The target is a DUF1488 domain-containing protein from Paraburkholderia.

Target sequence: MEKPEFEPQILASRQGVSFRLVRGQTLVECVITTAALEAHFWLEDRADDLRILRTFRDGYSRIRAIAERKLLAHLGARVELTPDDFGRH

Starting minibinder sequence: SRADEETMREFLRELREALESGEVRTEEQFADFVSDLIERLQRKFYRENPGRRLSDRFVRKMNRVQNIAEEAEGDLWEIYREFARILLS

In silico complex, binder last:
Amino acid sequence: MEKPEFEPQILASRQGVSFRLVRGQTLVECVITTAALEAHFWLEDRADDLRILRTFRDGYSRIRAIAERKLLAHLGARVELTPDDFGRH
Amino acid sequence: SRADEETMREFLRELREALESGEVRTEEQFADFVSDLIERLQRKFYRENPGRRLSDRFVRKMNRVQNIAEEAEGDLWEIYREFARILLS
């Protein structure tokens, strides 16, 4: 069972969950929006903080894979995952 | 729960029908179909059941199934049977 290397945190705005990935010797700051969690990870409407974090942790393997793929495509130090980053295109 | 079981049965039925009909024949088609199906079932569940949620165990199983579909390789019917084993366990 895969889990985050660093503790995820809900943004102060409650519009996303921040987490970190390691790329070589650097940290990449990442965010997944609550909209993405609702659209692709079974998060219910009006979920509290514990539910949001649980949903993130339960989906972490896929969230990490998508974030890593997006990082490669954009060569940046930060990644934001929105609903459009998941599903078929 | 009953909602978990209904969602699981609908997922497996629609995937099986797509394989039987030939709508899904390749690994790329399989991954695309599974992703679209999960999104549809998720939207359907929340539209029909406002304020409710599916169990954490079911959500973890669905996340695992979706990860496998995204990297699907080999016999699609064997992958389908593996999905049934995961979801029915």

Every structure here is predicted, and every binding outcome is computed from those structures rather than measured.

## Mutant 1: position 46

Q: Does swapping the binder's Tyr46 to Arg make it bind more tightly or more loosely than the starting design?

A: More tightly, the prediction says, and this mutant becomes the running best. On helix 2, the tyrosine lies against the target's Trp42 and Glu44 and hydrogen-bonds to the Trp42 backbone. Arginine trades those contacts for a salt bridge with target Glu38, so a positive charge seems to suit this acidic patch.

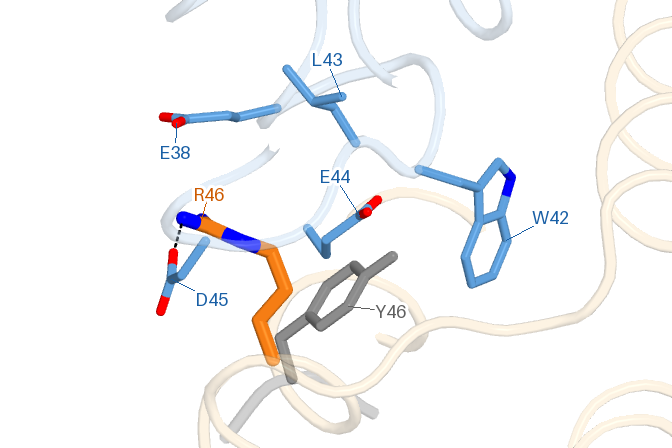
Tyr46 to Arg, with the old side chain gray, the new one orange, and target residues including Glu38, Trp42 and Glu44 blue. Throughout, dashed lines are the polar contacts of just the one model drawn; only those that persist from model to model count as bonds in the text.

## Mutant 2: position 32

Q: True or false: swapping the binder's Asp32 to Glu strengthens binding.

A: False; predicted binding is essentially unchanged, and Asp32 stays. Either acid on helix 2 rests against the target's Arg88. The longer side chain keeps the same charge and finds no new partner.

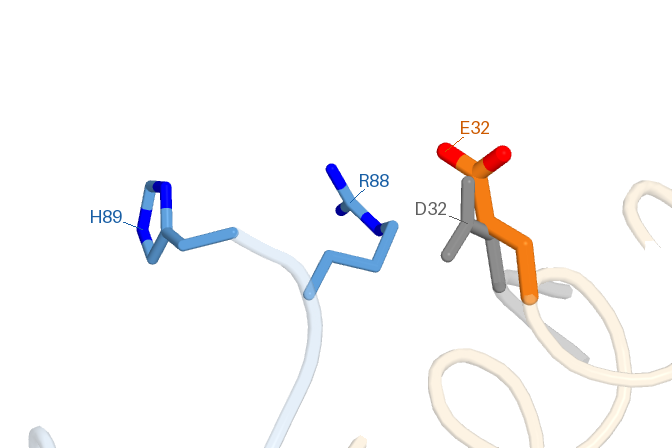
Asp32 to Glu, with target Arg88 and His89.

## Mutant 3: position 42

Q: Need we worry about swapping the binder's Gln42 to Phe?

A: Yes, binding is predicted to worsen sharply, so Gln42 stays. From helix 2, glutamine hydrogen-bonds to the target backbone from Ala39 through Trp42. With phenylalanine, the binder cannot be placed reliably on the target, so there are no new contacts to read. The likely trouble is that a bulky ring cannot replace the amide's hydrogen bonds.

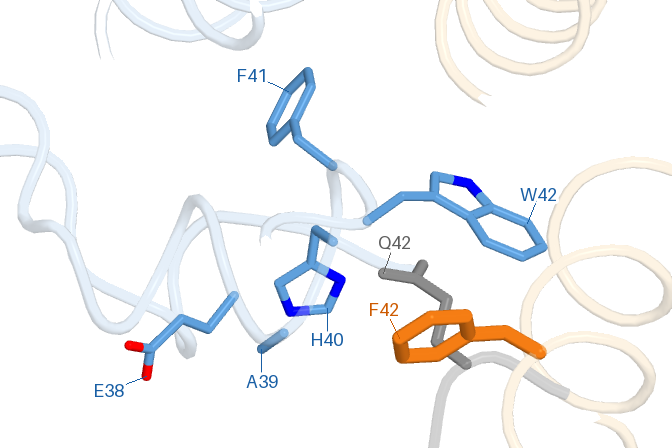
Gln42 to Phe, with target Ala39, His40, Phe41 and Trp42.

## Mutant 4: position 39

Q: Is swapping the binder's Glu39 to Leu predicted to strengthen or weaken binding?

A: Neither; predicted binding stays about the same, and the swap is set aside. This helix 2 glutamate hydrogen-bonds to the target's His40, whereas leucine only grazes that histidine and neighbouring Ala39. The glutamate's bond apparently adds little overall.

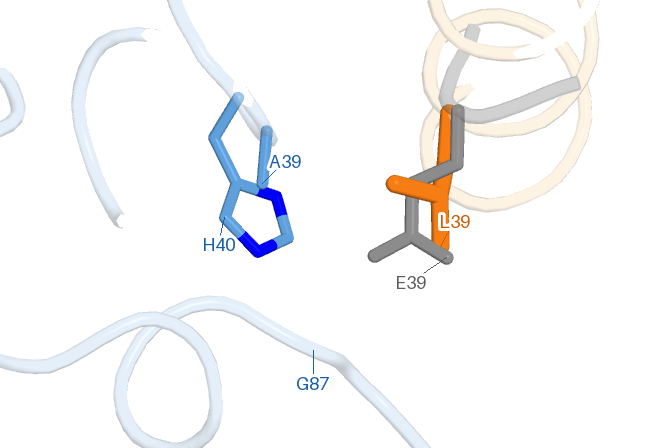
Glu39 to Leu, with target Ala39, His40 and Gly87.

## Mutant 5: position 39

Q: Would a binder carrying Glu39 to Met outcompete the running best for the target?

A: Plausibly not; they are modelled as evenly matched, and the running best stands. Methionine loses the hydrogen bond to the target's His40 but still leans on it, which may be a fair exchange.

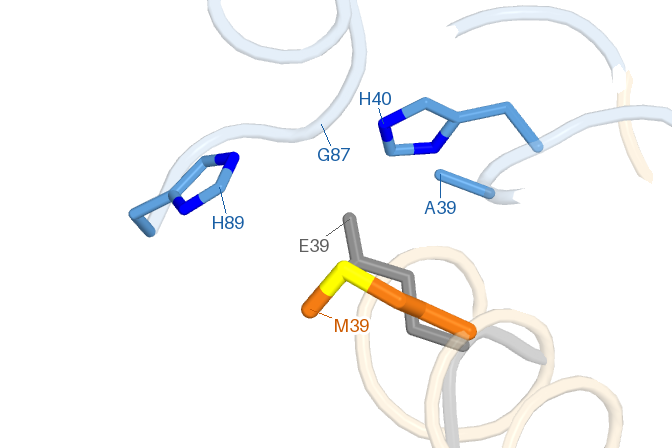
Glu39 to Met, with target Ala39, His40 and His89.

## Mutant 6: position 39

Q: With Glu39 to Asp, does the binder hold the target more tightly or more loosely?

A: More tightly, as computed, and Asp39 joins the running best. Aspartate keeps the hydrogen bond to the target's His40 with less packing, and binder Ser35 now meets target Arg88. A shorter side chain may give up less freedom in making the bond, though the contacts do not settle the cause.

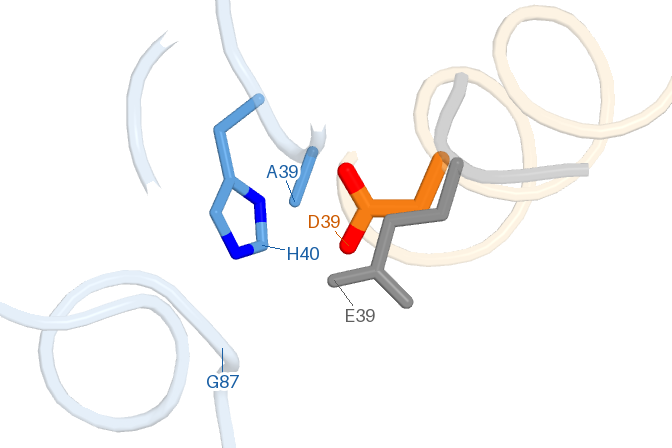
Glu39 to Asp, with target Ala39, His40 and Gly87.

## Mutant 7: position 39

Q: True or false: swapping the binder's Asp39 to Lys strengthens binding.

A: False; predicted binding gets weaker, and Asp39 stays. Lysine touches the target's His40 without a hydrogen bond, and binder Ser35 parts from target Arg88. Since leucine and methionine give up that bond at little cost, the positive charge is the likelier culprit.

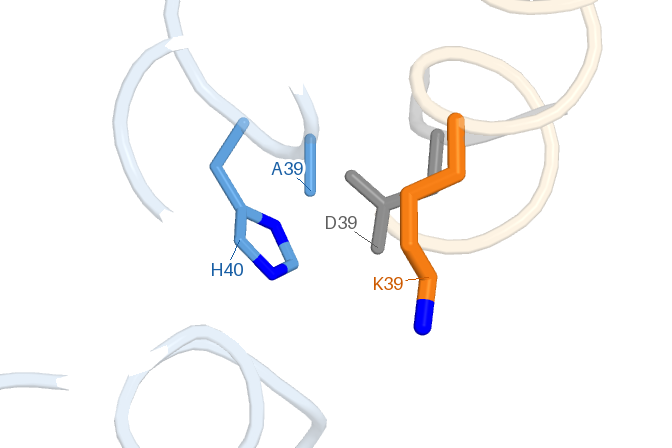
Asp39 to Lys, with target Ala39 and His40.

## Mutant 8: position 39

Q: Should swapping the binder's Asp39 to Phe worry us?

A: No, it seems to leave predicted binding alone, and the running best keeps Asp39. The hydrogen bond to target His40 goes, as does the salt bridge from binder Asp56 to target Arg54. The ring, however, spreads over the target's Ala39, His40 and His89, which may make up the difference.

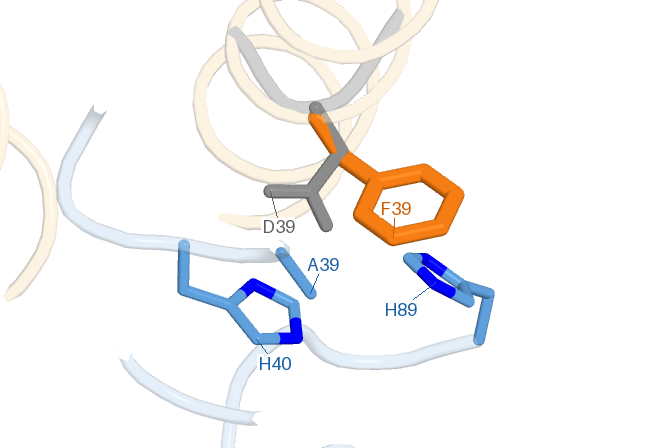
Asp39 to Phe, with target Ala39, His40 and His89.

## Mutant 9: position 54

Q: Is swapping the binder's Leu54 to Lys predicted to strengthen or weaken binding?

A: It is predicted to strengthen it, and Lys54 is carried forward. At this loop position, both residues lie against the target's Trp42, lysine presumably using its hydrocarbon stem. The mutant also hydrogen-bonds through its backbone to target Arg51, so the benefit may come from how the loop sits.

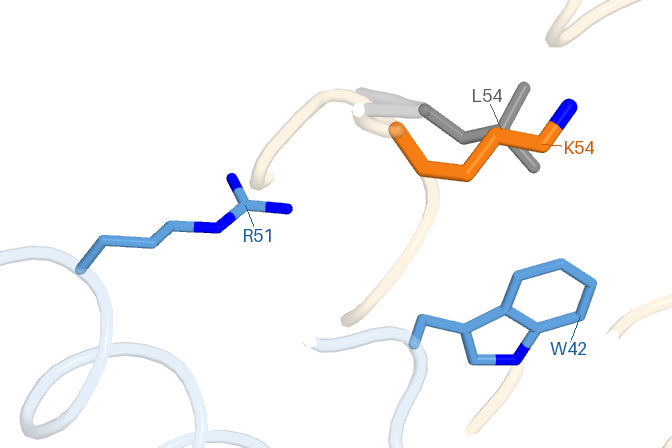
Leu54 to Lys, with target Trp42 and Arg51.

## Mutant 10: position 58

Q: Would a binder carrying Phe58 to Val outcompete the running best?

A: No, it is expected to lose, and Phe58 stays. Phenylalanine reaches from helix 3 to the target's Trp42, while valine, probably too short, makes no lasting contact with the target. The backbone bond from binder Lys54 to target Arg51 also disappears.

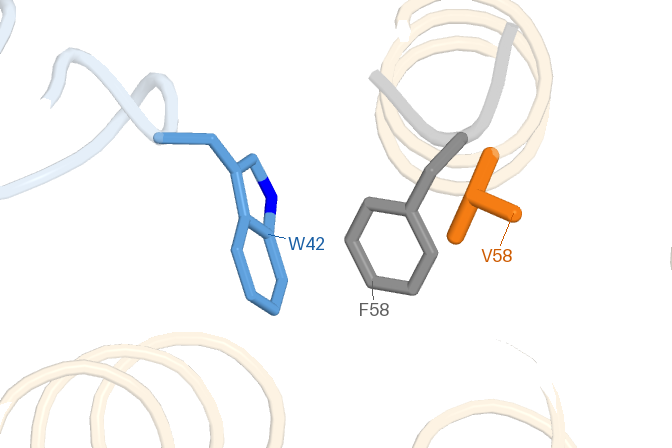
Phe58 to Val, with target Trp42.

## Mutant 11: position 54

Q: With Lys54 to Pro, does the binder hold on more tightly or more loosely than the running best?

A: Far more loosely in the prediction, so Lys54 stays. Proline still touches the target's Trp42 but lacks the backbone hydrogen bond to target Arg51. Leucine lacks it too, so that bond may be only part of the story. Proline's ring restricts the backbone and could force an awkward loop shape.

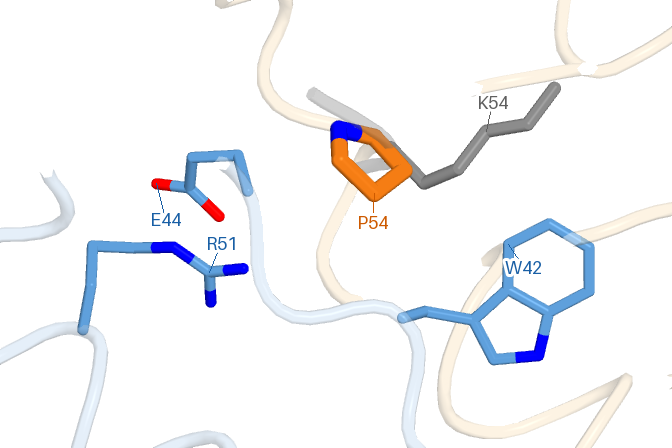
Lys54 to Pro, with target Trp42, Glu44 and Arg51.

## Mutant 12: position 46

Q: True or false: swapping the binder's Arg46 to Lys strengthens binding.

A: False; computed binding hardly moves, and Arg46 stays. In the running best, arginine only brushes the target's Glu38, while lysine hydrogen-bonds to the target backbone at Glu38 and Leu43. The tie suggests that a long, positive side chain matters more here than its exact contacts.

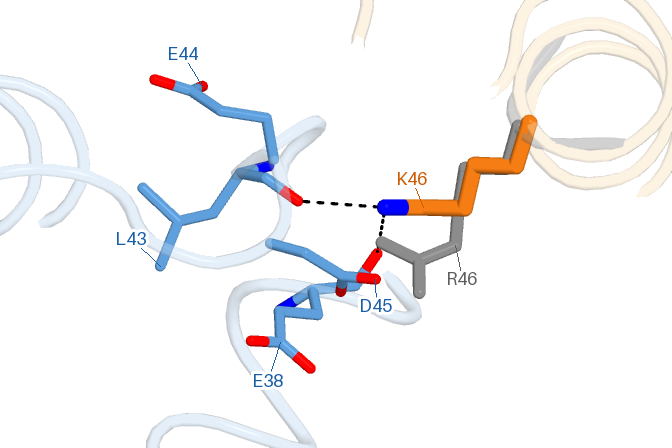
Arg46 to Lys, with target Glu38, Leu43 and Glu44.

## Mutant 13: position 58

Q: Is there reason to worry about swapping the binder's Phe58 to Ile?

A: Yes, binding is predicted to worsen, and Phe58 stays. Like valine, isoleucine fails to keep contact with the target's Trp42, and binder Lys54 again loses its bond to target Arg51. Being hydrophobic appears insufficient without the ring's reach or shape.

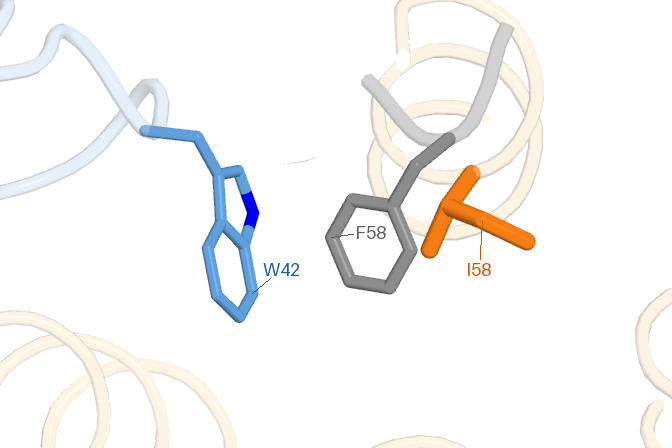
Phe58 to Ile, with target Trp42.

## Mutant 14: position 60

Q: Is swapping the binder's Arg60 to Tyr predicted to strengthen or weaken binding?

A: The prediction is stronger binding, and Tyr60 enters the running best. On helix 3, arginine rests against the target's Asp58 without forming a salt bridge. Tyrosine keeps that contact and adds target Met1. The broader packing may outweigh two losses: binder Val59 leaves target Trp42, and binder Asn63 drops its bond to the Asp58 backbone.

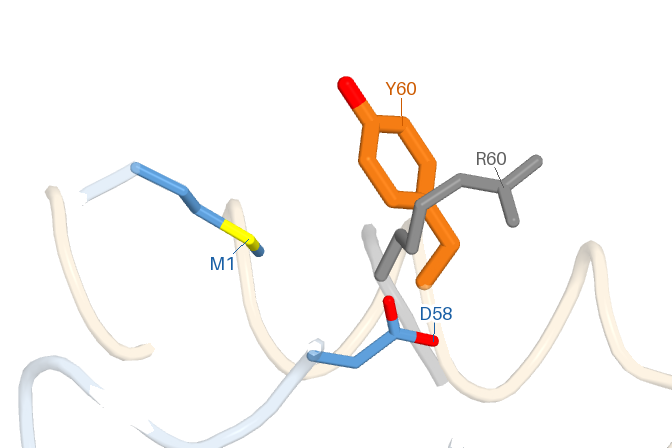
Arg60 to Tyr, with target Met1 and Asp58.

## Mutant 15: position 53

Q: Would a binder carrying Arg53 to Asn outcompete the running best?

A: No, it is predicted to lose, and Arg53 stays. This loop arginine lies against the target's Glu44 and Arg51, while asparagine touches only Glu44. Separating two positive charges might look helpful, but arginine's reach and its attraction to Glu44 probably count for more.

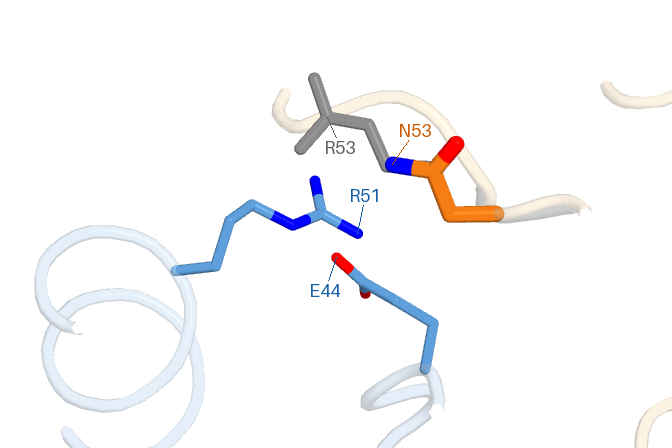
Arg53 to Asn, with target Glu44 and Arg51.

## Mutant 16: position 63

Q: Does swapping the binder's Asn63 to Ile make binding tighter or looser?

A: Much looser, as modelled, so Asn63 stays. This helix 3 asparagine sits against the target's Asp58. Isoleucine touches target Phe41 and Gly59 as well, but binder Tyr60 loses its contact with Asp58. The contacts alone do not explain so large a drop; perhaps a branched, nonpolar side chain fits poorly beside the target's backbone.

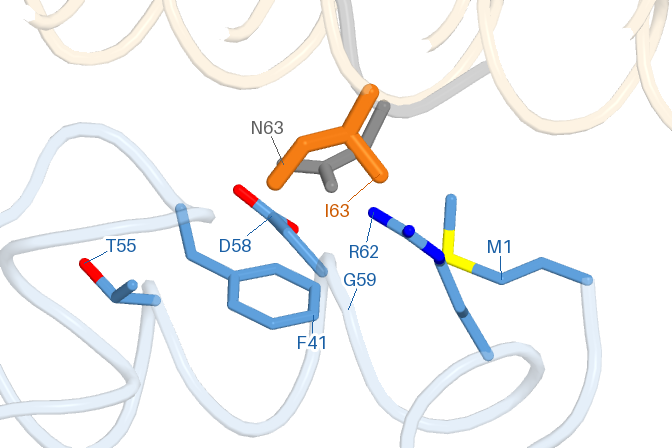
Asn63 to Ile, with target Phe41, Asp58 and Gly59.

## Mutant 17: position 38

Q: True or false: swapping the binder's Ile38 to Asn strengthens binding.

A: True, predicted binding improves, and Asn38 is carried forward. Isoleucine on helix 2 simply rests on the target's Trp42. Asparagine keeps that contact while hydrogen-bonding to Trp42 and to the backbone of target His40, probably satisfying polar groups that a hydrocarbon cannot. Binder Asp32 also exchanges its salt bridge with target Arg88 for hydrogen bonds to neighbouring His89.

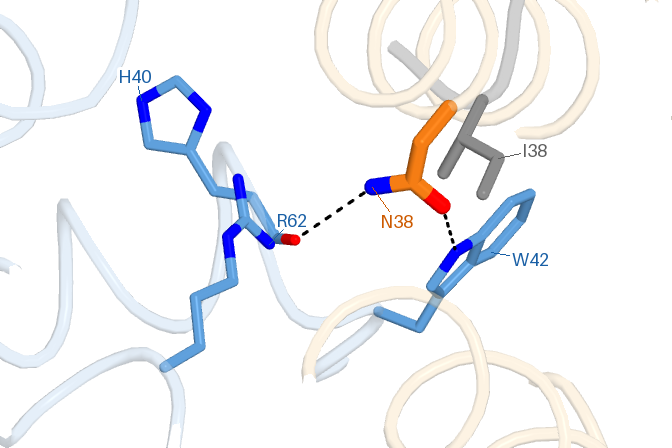
Ile38 to Asn, with target His40, Trp42 and Arg62.

## Mutant 18: position 39

Q: Need we worry about swapping the binder's Asp39 to Gln?

A: No, predicted binding looks much the same, and Asp39 stays. Glutamine replaces the hydrogen bond to the target's His40 with simple packing. As with phenylalanine, a neutral side chain touching this histidine seems an adequate substitute.

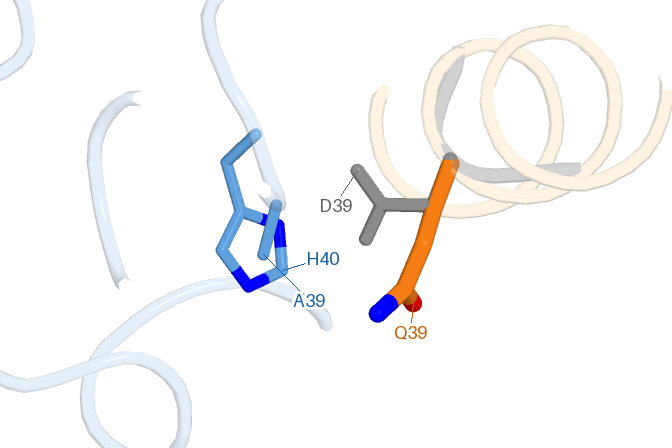
Asp39 to Gln, with target Ala39 and His40.

## Mutant 19: position 63

Q: Is swapping the binder's Asn63 to Val predicted to strengthen or weaken binding?

A: It is predicted to weaken it, and Asn63 stays. In the running best, asparagine now hydrogen-bonds to the backbone of the target's Phe41. Valine still touches target Phe41 and Asp58 but loses that bond and the contact with Gly59. Together with isoleucine, this suggests a need for a polar side chain, a dislike of branching near the backbone, or both.

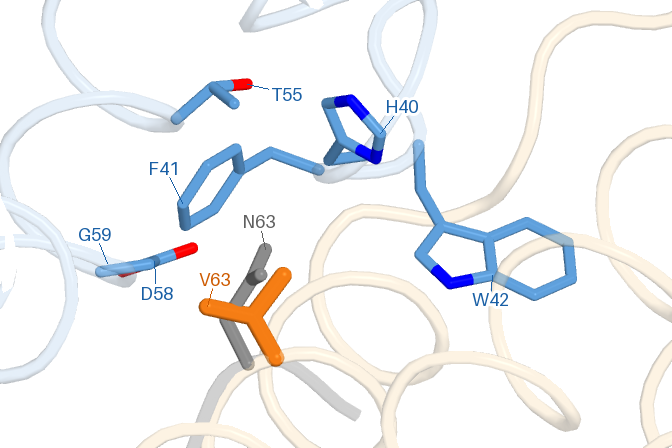
Asn63 to Val, with target Phe41, Asp58 and Gly59.

## What this target wants from a binder

The overall best is mutant 17, which combines Ile38 to Asn, Glu39 to Asp, Tyr46 to Arg, Leu54 to Lys and Arg60 to Tyr. It is predicted to bind far better than the starting design, and its interface is modelled with confidence.

Its sequence is: SRADEETMREFLRELREALESGEVRTEEQFADFVSDLNDRLQRKFRRENPGRRKSDRFVYKMNRVQNIAEEAEGDLWEIYREFARILLS

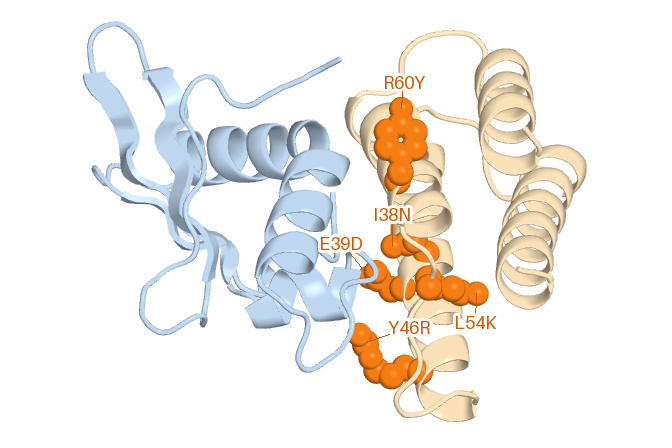
The whole final complex, with the target pale blue, the binder pale orange, and side chains that differ from the start as orange spheres.

The predictions favor a binder that surrounds the target's Trp42 and hydrogen-bonds to the backbone nearby. On the binder, that means an aromatic ring at Phe58 and polar amides at Asn38, Gln42 and Asn63.

Around this core, they favor arginine or lysine at binder position 46, near target Glu38, and arginine at 53, near target Glu44. They also prefer lysine at 54, whose backbone meets target Arg51, and tyrosine at 60, against target Met1 and Asp58. Other binder positions are more forgiving: 32 accepts either acid, and at 39 phenylalanine and glutamine each roughly match aspartate.

The predictions argue most strongly against phenylalanine at binder position 42, proline at 54 and isoleucine at 63. They also disfavor lysine at 39, asparagine at 53, valine or isoleucine at 58, and valine at 63. Where a binder amide faces this target's backbone, they favor keeping it over adding hydrophobic bulk.